Q: What chemical problem does this site pose?

A: The target, a DUF7352 domain-containing protein from Pseudomonadota, presents strands and loops that mix nonpolar side chains, acidic groups and exposed backbone. A binder has to cover the greasy parts without leaving polar atoms short of partners. Structures are computed here, as is every verdict on whether a change helps, harms or preserves binding; nothing is measured.

Q: The target sequence is: MKTIWKYTLQPDIILEMPAGAEVLSVREQGDEINMWALVDPNAEKEERRFMGFGTGHDVPSAMFKKFIGTAHLQGGSLVFHVFETYL

The starting antibody Fv is: VH: QVQLVESGGGVVQPGRSLRLSCAASGFTLSKYYMHWVRQAPGKGLEWVAIIFGSLGYSYYADSVKGRFTISRDNSKNTLHLQMNSLRAEDTAIYYCAREQFYNKGYSPHYGMTVWGQGTTVTVSS VL: QSVLTQPPSVSEAPRQRVTISCSGSSSNEEDMNINWYQQFPGKAPKLLIYYNDERPSGVSDRFSGSKSGTSASLAISGLQSEDEAYYYCAAFHYWIADGVFGGGTKLTVL

Folding the sequences together gives this model.
């Protein structure tokens, strides 16, 4: 049985997530940037890494596996683009 | 054994520069969020700077922006604080600290759990 | 830069309960999580509470934290003489790049 879990992100973070977790979306809630994933709670945990980049910042594309989404903080004055990256 | 050891403190005149070092052992420094925190004589803790991430994102307290630079030498597993244009109010014990992440259910949490013993900087004529 | 305001000192008798307040001055602090640090004279700080109300392993359940809006509290029950120390609240937000310690509170056990 699968369920949806919420993860609070940081600009460069390694999370322990159930193996095979499927990232669904990323969105701001207040001044937090949160990510939701479809998970099997009984799966063994694995490490997955996520990074956020501001608009106009250098992004070393060789590091990232997948674009997740864009979040807006402080009424849109801070914009971050979230990627899953290699460990 | 996880350990942080600061060095490079001393007595300097206003307007001069000083470079602090923090040697890390027992962990890979670049995998963690690292801070400098200072404490003036008889005063409270004041956050100074942070460096984190593989790209070395760094942020500074307003009181030191433009004068201080946090950096790391990953080959030596050492954190640095370059302090330029020193002022009397920069007189303090300077600590380096490592952020600990706590994974509690869906949210990672964090706090500075590993601290050095500090190095003293005195800025006076 | 954000400001966290704490009373300069608090005191209470042994075995009693004391609270130490921490108040934010801007709307940023409403969304920021509060940590608490204990510092004995001449020693480096020690993390006591993280994420407003969580205790690291090894911290006594006599220490508890809470937060409502921009206001946070550290409570210490069953006061002991070895609880005499300085206590600092702190808030860090890594997306906004904003970090601050409160001014610190000296706890005296009477």
């Amino acid at each position: 049985m699968k369920t949806i879990w919420k993860y609070t992100l940081q600009p460069d973070i390694i999370l322990e997530m159930p193996a095979g977790a499927e990232v669904l979306s990323v969105r701001e809630q207040g001044d937090e940037i949160n990510m939701w994933a479809l998970v099997d709670p009984n799966a063994e945990k694995e490490e997955r890494r996520f990074m956020g980049f501001g608009t106009g910042h250098d992004v070393p594309s060789a590091m990232f596996k997948k674009f997740i989404g864009t979040a807006h903080l402080q009424g849109g004055s801070l914009v971050f683009h979230v990627f899953e990256t290699y460990l | 054994q996880v350990q942080l050891v600061e060095s490079g403190g001393g007595v300097v005149q206003p307007g001069r520069s000083l470079r602090l070092s923090c040697a890390a052992s027992g962990f890979t420094l670049s995998k963690y969020y690292m801070h400098w925190v200072r404490q003036a004589p008889g005063k409270g803790l004041e956050w100074v700077a942070i460096i984190f991430g593989s790209l070395g994102y760094s942020y500074y307290a307003d009181s030191v922006k433009g004068r201080f630079t946090i950096s790391r030498d990953n080959s030596k597993n050492t954190l640095h604080l370059q302090m330029n244009s020193l002022r009397a109010e920069d007189t303090a014990i300077y600590y380096c600290a490592r952020e600990q992440f706590y994974n509690k259910g869906y949210s990672p949490h964090y706090g500075m759990t590993v601290w050095g013993q500090g190095t003293t900087v005195t800025v006076s004529s | 830069q954000s400001v966290l305001t704490q009373p300069p000192s608090v005191s209470e008798a042994p075995r009693q309960r004391v609270t130490i307040s921490c108040s934010g001055s801007s709307s940023n602090e409403e969304d920021m999580n509060i940590n608490w640090y204990q510092q004995f004279p001449g020693k480096a700080p020690k993390l006591l509470i993280y994420y407003n109300d969580e205790r690291p392993s090894g911290v006594s359940d006599r220490f508890s934290g809470s937060k409502s809006g921009t206001s946070a509290s550290l409570a210490i029950s069953g006061l002991q003489s070895e609880d005499e120390a300085y206590y600092y609240c702190a808030a860090f937000h890594y997306w906004i790049a904003d970090g601050v310690f409160g001014g610190g509170t000296k706890l005296t056990v009477l």

How are their residues told apart?

A: H: and L: mark the binder's heavy and light chains, and target residues have no prefix. Numbering is sequential along each chain. Each candidate is built on, and compared with, the best design so far, the incumbent.

Q: Does L:Y94S show enhanced affinity over the starting design?

A: No, predicted affinity is greatly diminished. In CDR-L3, the tyrosine lies against Q10 and P11, whereas the serine candidate cannot be placed reliably on the target. Serine is probably too small to replace a ring covering that loop.

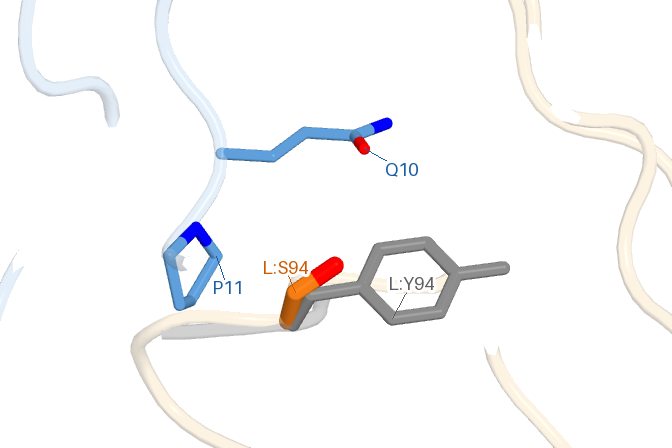
L:Y94S beside Q10 and P11, with the old side chain gray, the new one orange and target residues blue. Only one of the repeated predictions is pictured each time, with dashes for its possible hydrogen bonds; the text follows the consensus of the predictions, so the two can differ.

Q: Explain what L:H93Y+L:W95V does to binding.

A: It severely impairs predicted binding. L:H93 hydrogen-bonds to the backbone of D31. L:W95 bonds to the backbone of L9 and nestles among L9, Q10, P11, I33, G52, L73 and F80. No dependable binding geometry emerges for the candidate. Losing the broad indole is a plausible cause, but neither change is isolated.

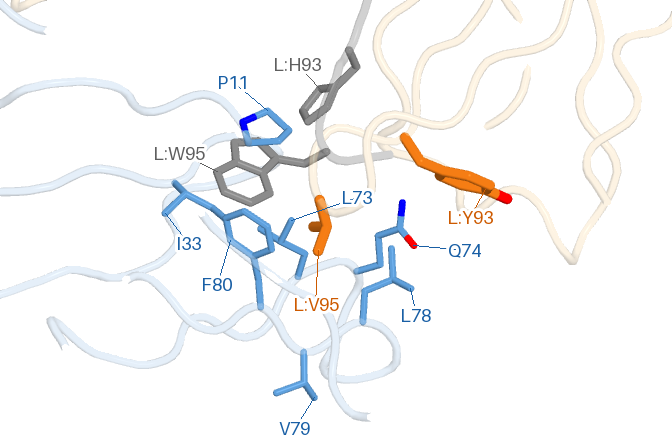
L:H93Y+L:W95V with target residues including P11, I33, L73 and F80.

Q: What does L:Y94R+L:I96V do to binding?

A: It sharply weakens binding in the model, and the new contacts are uncertain. The changes remove the ring from Q10 and P11 and shorten L:I96, which touches D31 and Q74. As with serine, the missing tyrosine may be enough, though valine could contribute.

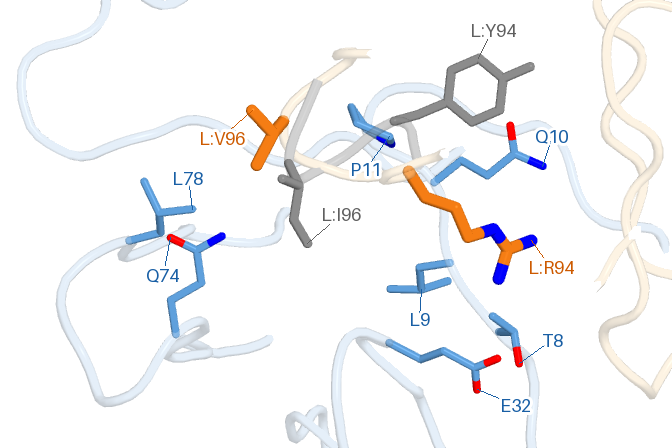
L:Y94R+L:I96V near Q10, P11 and Q74.

Q: Does binding get worse or better with H:F101L+L:W95G?

A: Much worse, the prediction says, with no trustworthy placement. H:F101 in CDR-H3 only grazes Q10, while glycine strips away the whole tryptophan side chain. Suspicion again falls on L:W95, although it is not changed alone.

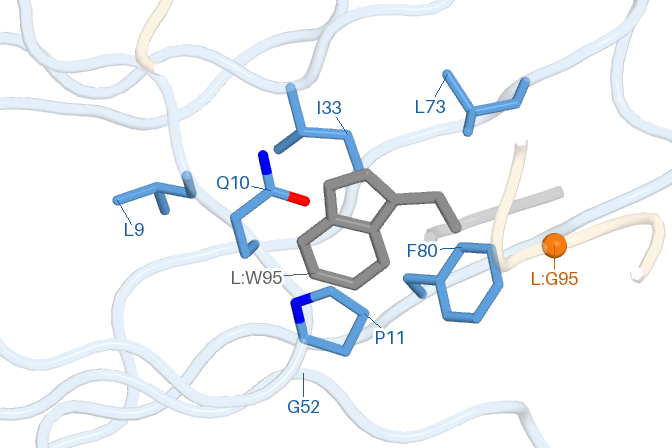
L:W95G, with the candidate laid onto the earlier design's pose, among L9, P11, I33, L73 and F80.

Q: Is H:L55F predicted to strengthen or weaken binding?

A: Neither; predicted binding stays about the same. This CDR-H2 leucine rests on F53 and P60, and phenylalanine rests on P60 and M63, while H:F52 gains contact with D12. It looks like an even trade of nonpolar contacts. The starting design remains the incumbent.

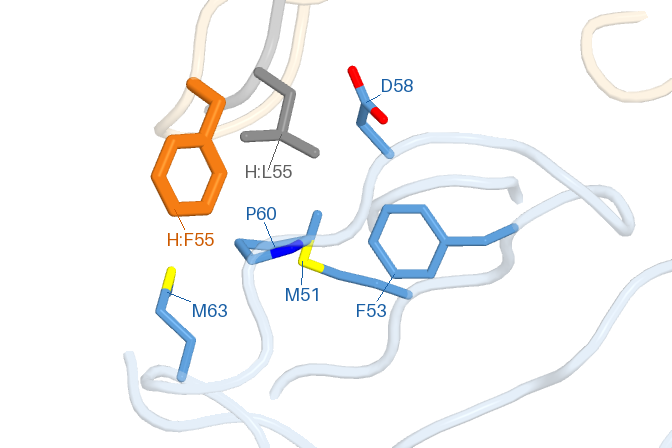
H:L55F near F53, P60 and M63.

Q: Does H:Y57R retain less affinity than the incumbent?

A: No, it is predicted to hold more. The CDR-H2 tyrosine leans on F53. Arginine keeps that contact, touches P11 and hydrogen-bonds to the backbones of P11 and G52. Its long chain, tipped with hydrogen-bond donors, seems well suited to reaching backbone carbonyls. Elsewhere, H:F52 meets D12 and L:Y51 bonds to E32. This candidate becomes the incumbent.

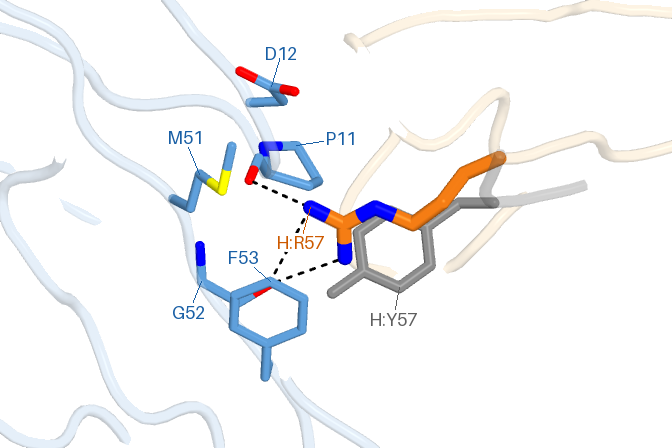
H:Y57R with P11, G52 and F53.

Q: Does H:S54I show enhanced affinity over that incumbent?

A: Yes, computed affinity is enhanced. The serine, also in CDR-H2, bonds to R49 and through its backbone to D12. Isoleucine gives up those bonds and settles against P60 and M63. H:L55 gains V59 and leaves F53, while H:F52 loses D12 and H:R57 loses its close fit against P11. Covering the nonpolar patch apparently outweighs these losses. The change is carried forward with H:Y57R.

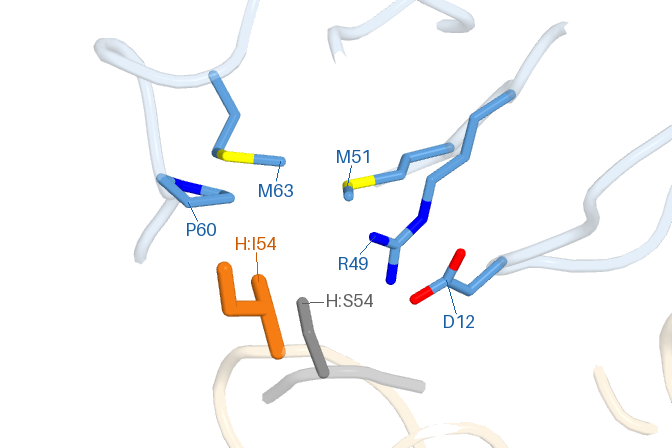
H:S54I among D12, R49, P60 and M63.

Q: Explain what L:I96L does to binding.

A: It leaves predicted binding essentially unchanged. Both isomers touch Q74, so the branching seems to matter little. H:N103 picks up contact with L15, but the incumbent stands.

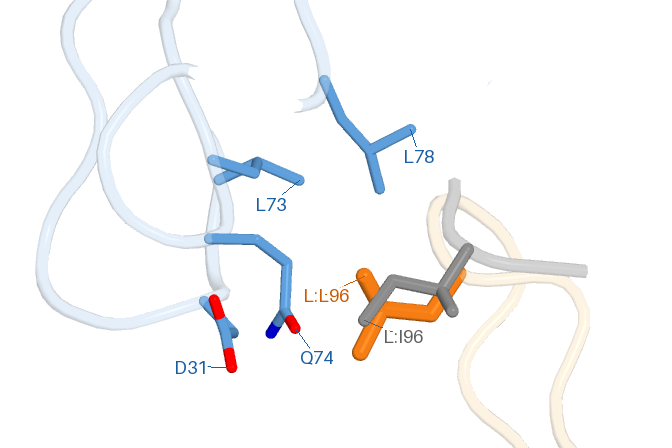
L:I96L near D31, L73 and Q74.

Q: What does L:Y51H do to binding?

A: Nothing notable; modelled binding holds steady. The CDR-L2 tyrosine hydrogen-bonds to E32, which the shorter histidine only brushes. That bond appears to be worth little, and the change is not kept.

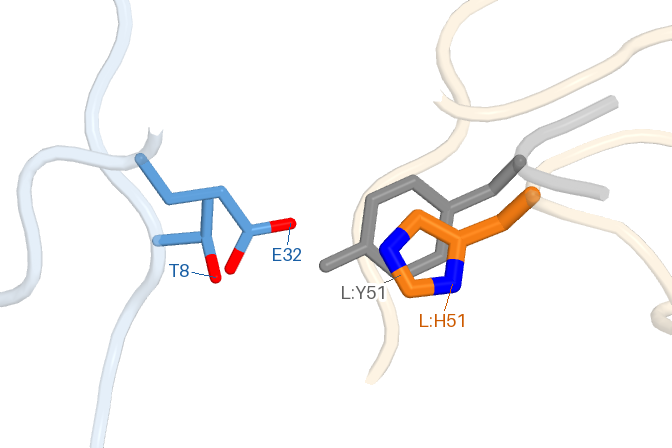
L:Y51H near T8 and E32.

Q: Does binding get worse or better with H:F101R?

A: Worse, going by the prediction. In the incumbent, the phenylalanine sits against I13. Arginine instead lies along Q10 and hydrogen-bonds to it, and H:N103 gains L15. The contacts do not settle why it loses; a long, positive side chain may be costly to accommodate here.

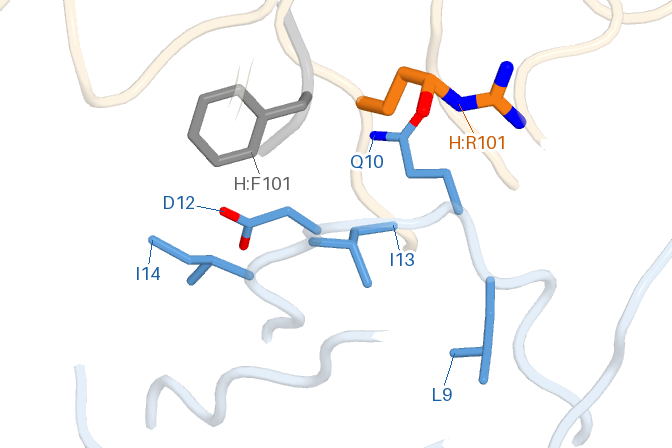
H:F101R near Q10 and I13.

Q: Is H:K31R+L:D53N predicted to strengthen or weaken binding?

A: Neither; it is predicted to bind about as well. In CDR-H1, lysine has no lasting target contact, whereas arginine forms a salt bridge with E47. Position L:53 in CDR-L2 has no stable partner either way. Water may compete for the bridge, limiting its value. The incumbent stays.

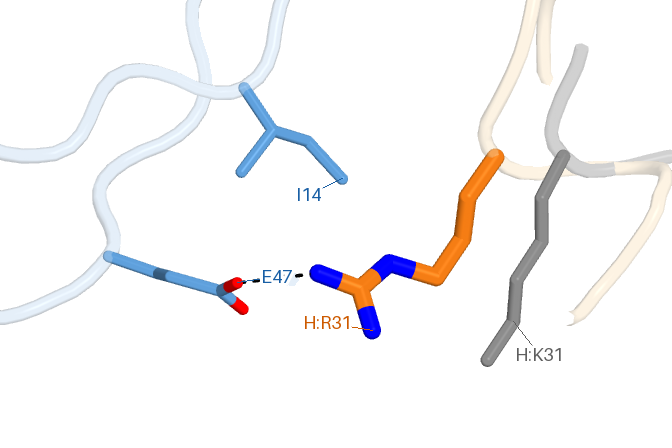
H:K31R near I14 and E47.

Q: Does H:Y102F retain less affinity than the incumbent?

A: No, it is expected to retain about the same. Neither ring makes persistent contact from this CDR-H3 position, so the hydroxyl seems dispensable. L:Y94 gains contact with Q10 and L:N33 loses a bond to E32. The change is set aside.

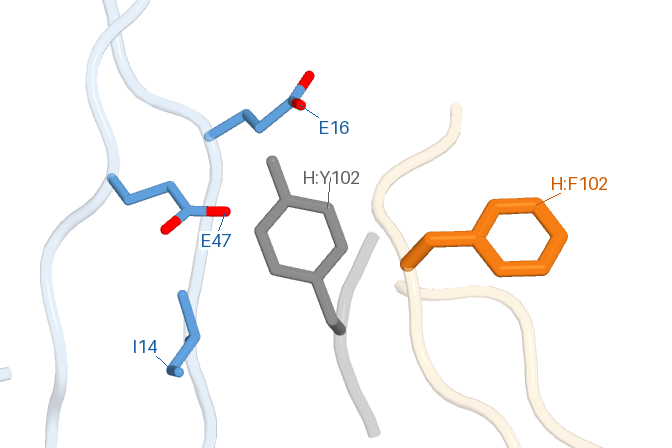
H:Y102F with I14, E16 and E47.

Q: Does H:F101D show enhanced affinity over the incumbent?

A: No, predicted affinity is comparable, so the incumbent holds. Aspartate gives up I13 and finds no regular partner. H:P108 and L:Y94 gain contact with Q10, and L:N33 loses its E32 bond. Since the ring can go, arginine's setback probably reflects its own length or charge.

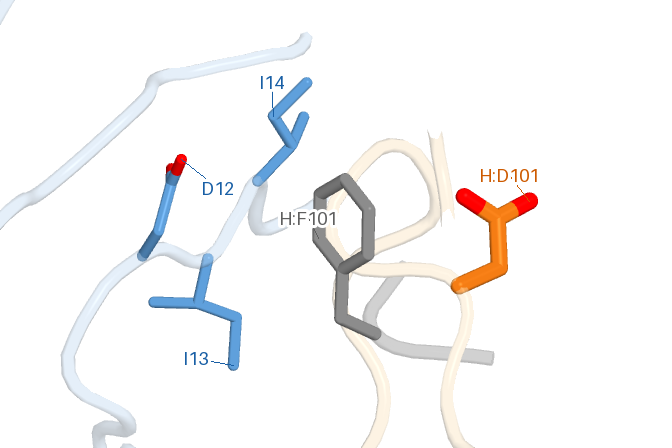
H:F101D near D12, I13 and I14.

Q: Explain what L:Y51F does to binding.

A: It leaves computed binding about where it is, and is not adopted. Without the hydroxyl, the E32 bond disappears and the ring has no consistent contact, while L:Y94 gains Q10. As with histidine, the bond looks optional.

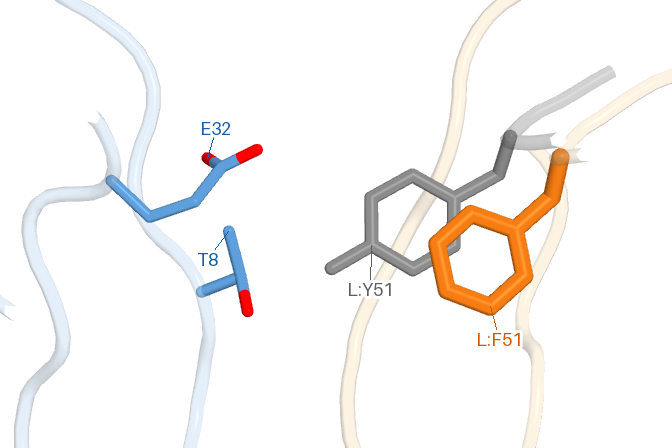
L:Y51F beside T8 and E32.

Q: What does H:N103Q+L:I96L do to binding?

A: It strengthens predicted binding and becomes the incumbent. In CDR-H3, asparagine only skims I14, L15 and E16. Glutamine, one methylene longer, fits against Y7 and E16 and hydrogen-bonds to the backbone of E16. Leucine keeps the Q74 contact, while H:Y33 loses its close fit against D12 and L:N33 its bond to E32. Because L:I96L alone is neutral, glutamine's reach probably supplies the gain.

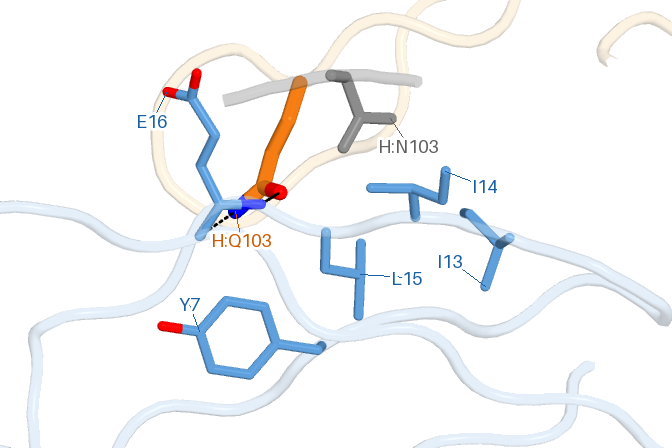
H:N103Q with Y7, I14, L15 and E16.

Q: Which design is best overall?

A: The one carrying H:S54I+H:Y57R+H:N103Q+L:I96L. It is predicted to bind far better than the start, with a confidently modelled interface.

Its sequence is: VH: QVQLVESGGGVVQPGRSLRLSCAASGFTLSKYYMHWVRQAPGKGLEWVAIIFGILGRSYYADSVKGRFTISRDNSKNTLHLQMNSLRAEDTAIYYCAREQFYQKGYSPHYGMTVWGQGTTVTVSS VL: QSVLTQPPSVSEAPRQRVTISCSGSSSNEEDMNINWYQQFPGKAPKLLIYYNDERPSGVSDRFSGSKSGTSASLAISGLQSEDEAYYYCAAFHYWLADGVFGGGTKLTVL

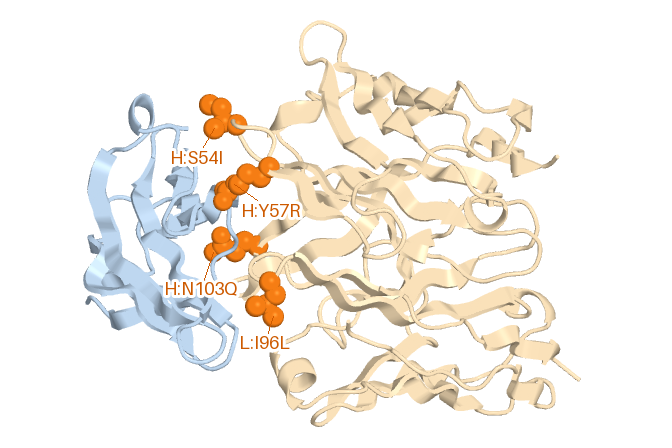
The whole final complex, with the target pale blue, the binder pale orange and side chains that differ from the start as orange spheres.

Q: What does this target want from a binder?

A: The predictions favor keeping the aromatic core of CDR-L3: L:Y94 over Q10 and P11, and L:W95 in the largely nonpolar pocket around I33, L73 and F80. The evidence for tyrosine is direct, while that for tryptophan comes from paired changes. Around this core they favor nonpolar side chains at H:54 and H:55, toward P60 and its neighbors, and long hydrogen-bonding ones that reach target backbone: arginine at H:57 for P11 and G52, and glutamine at H:103 for E16.

L:96 accepts isoleucine or leucine, and bonds to E32 or E47 show no clear benefit. The predictions argue against replacing the CDR-L3 aromatics with small or charged residues, and against arginine at H:101.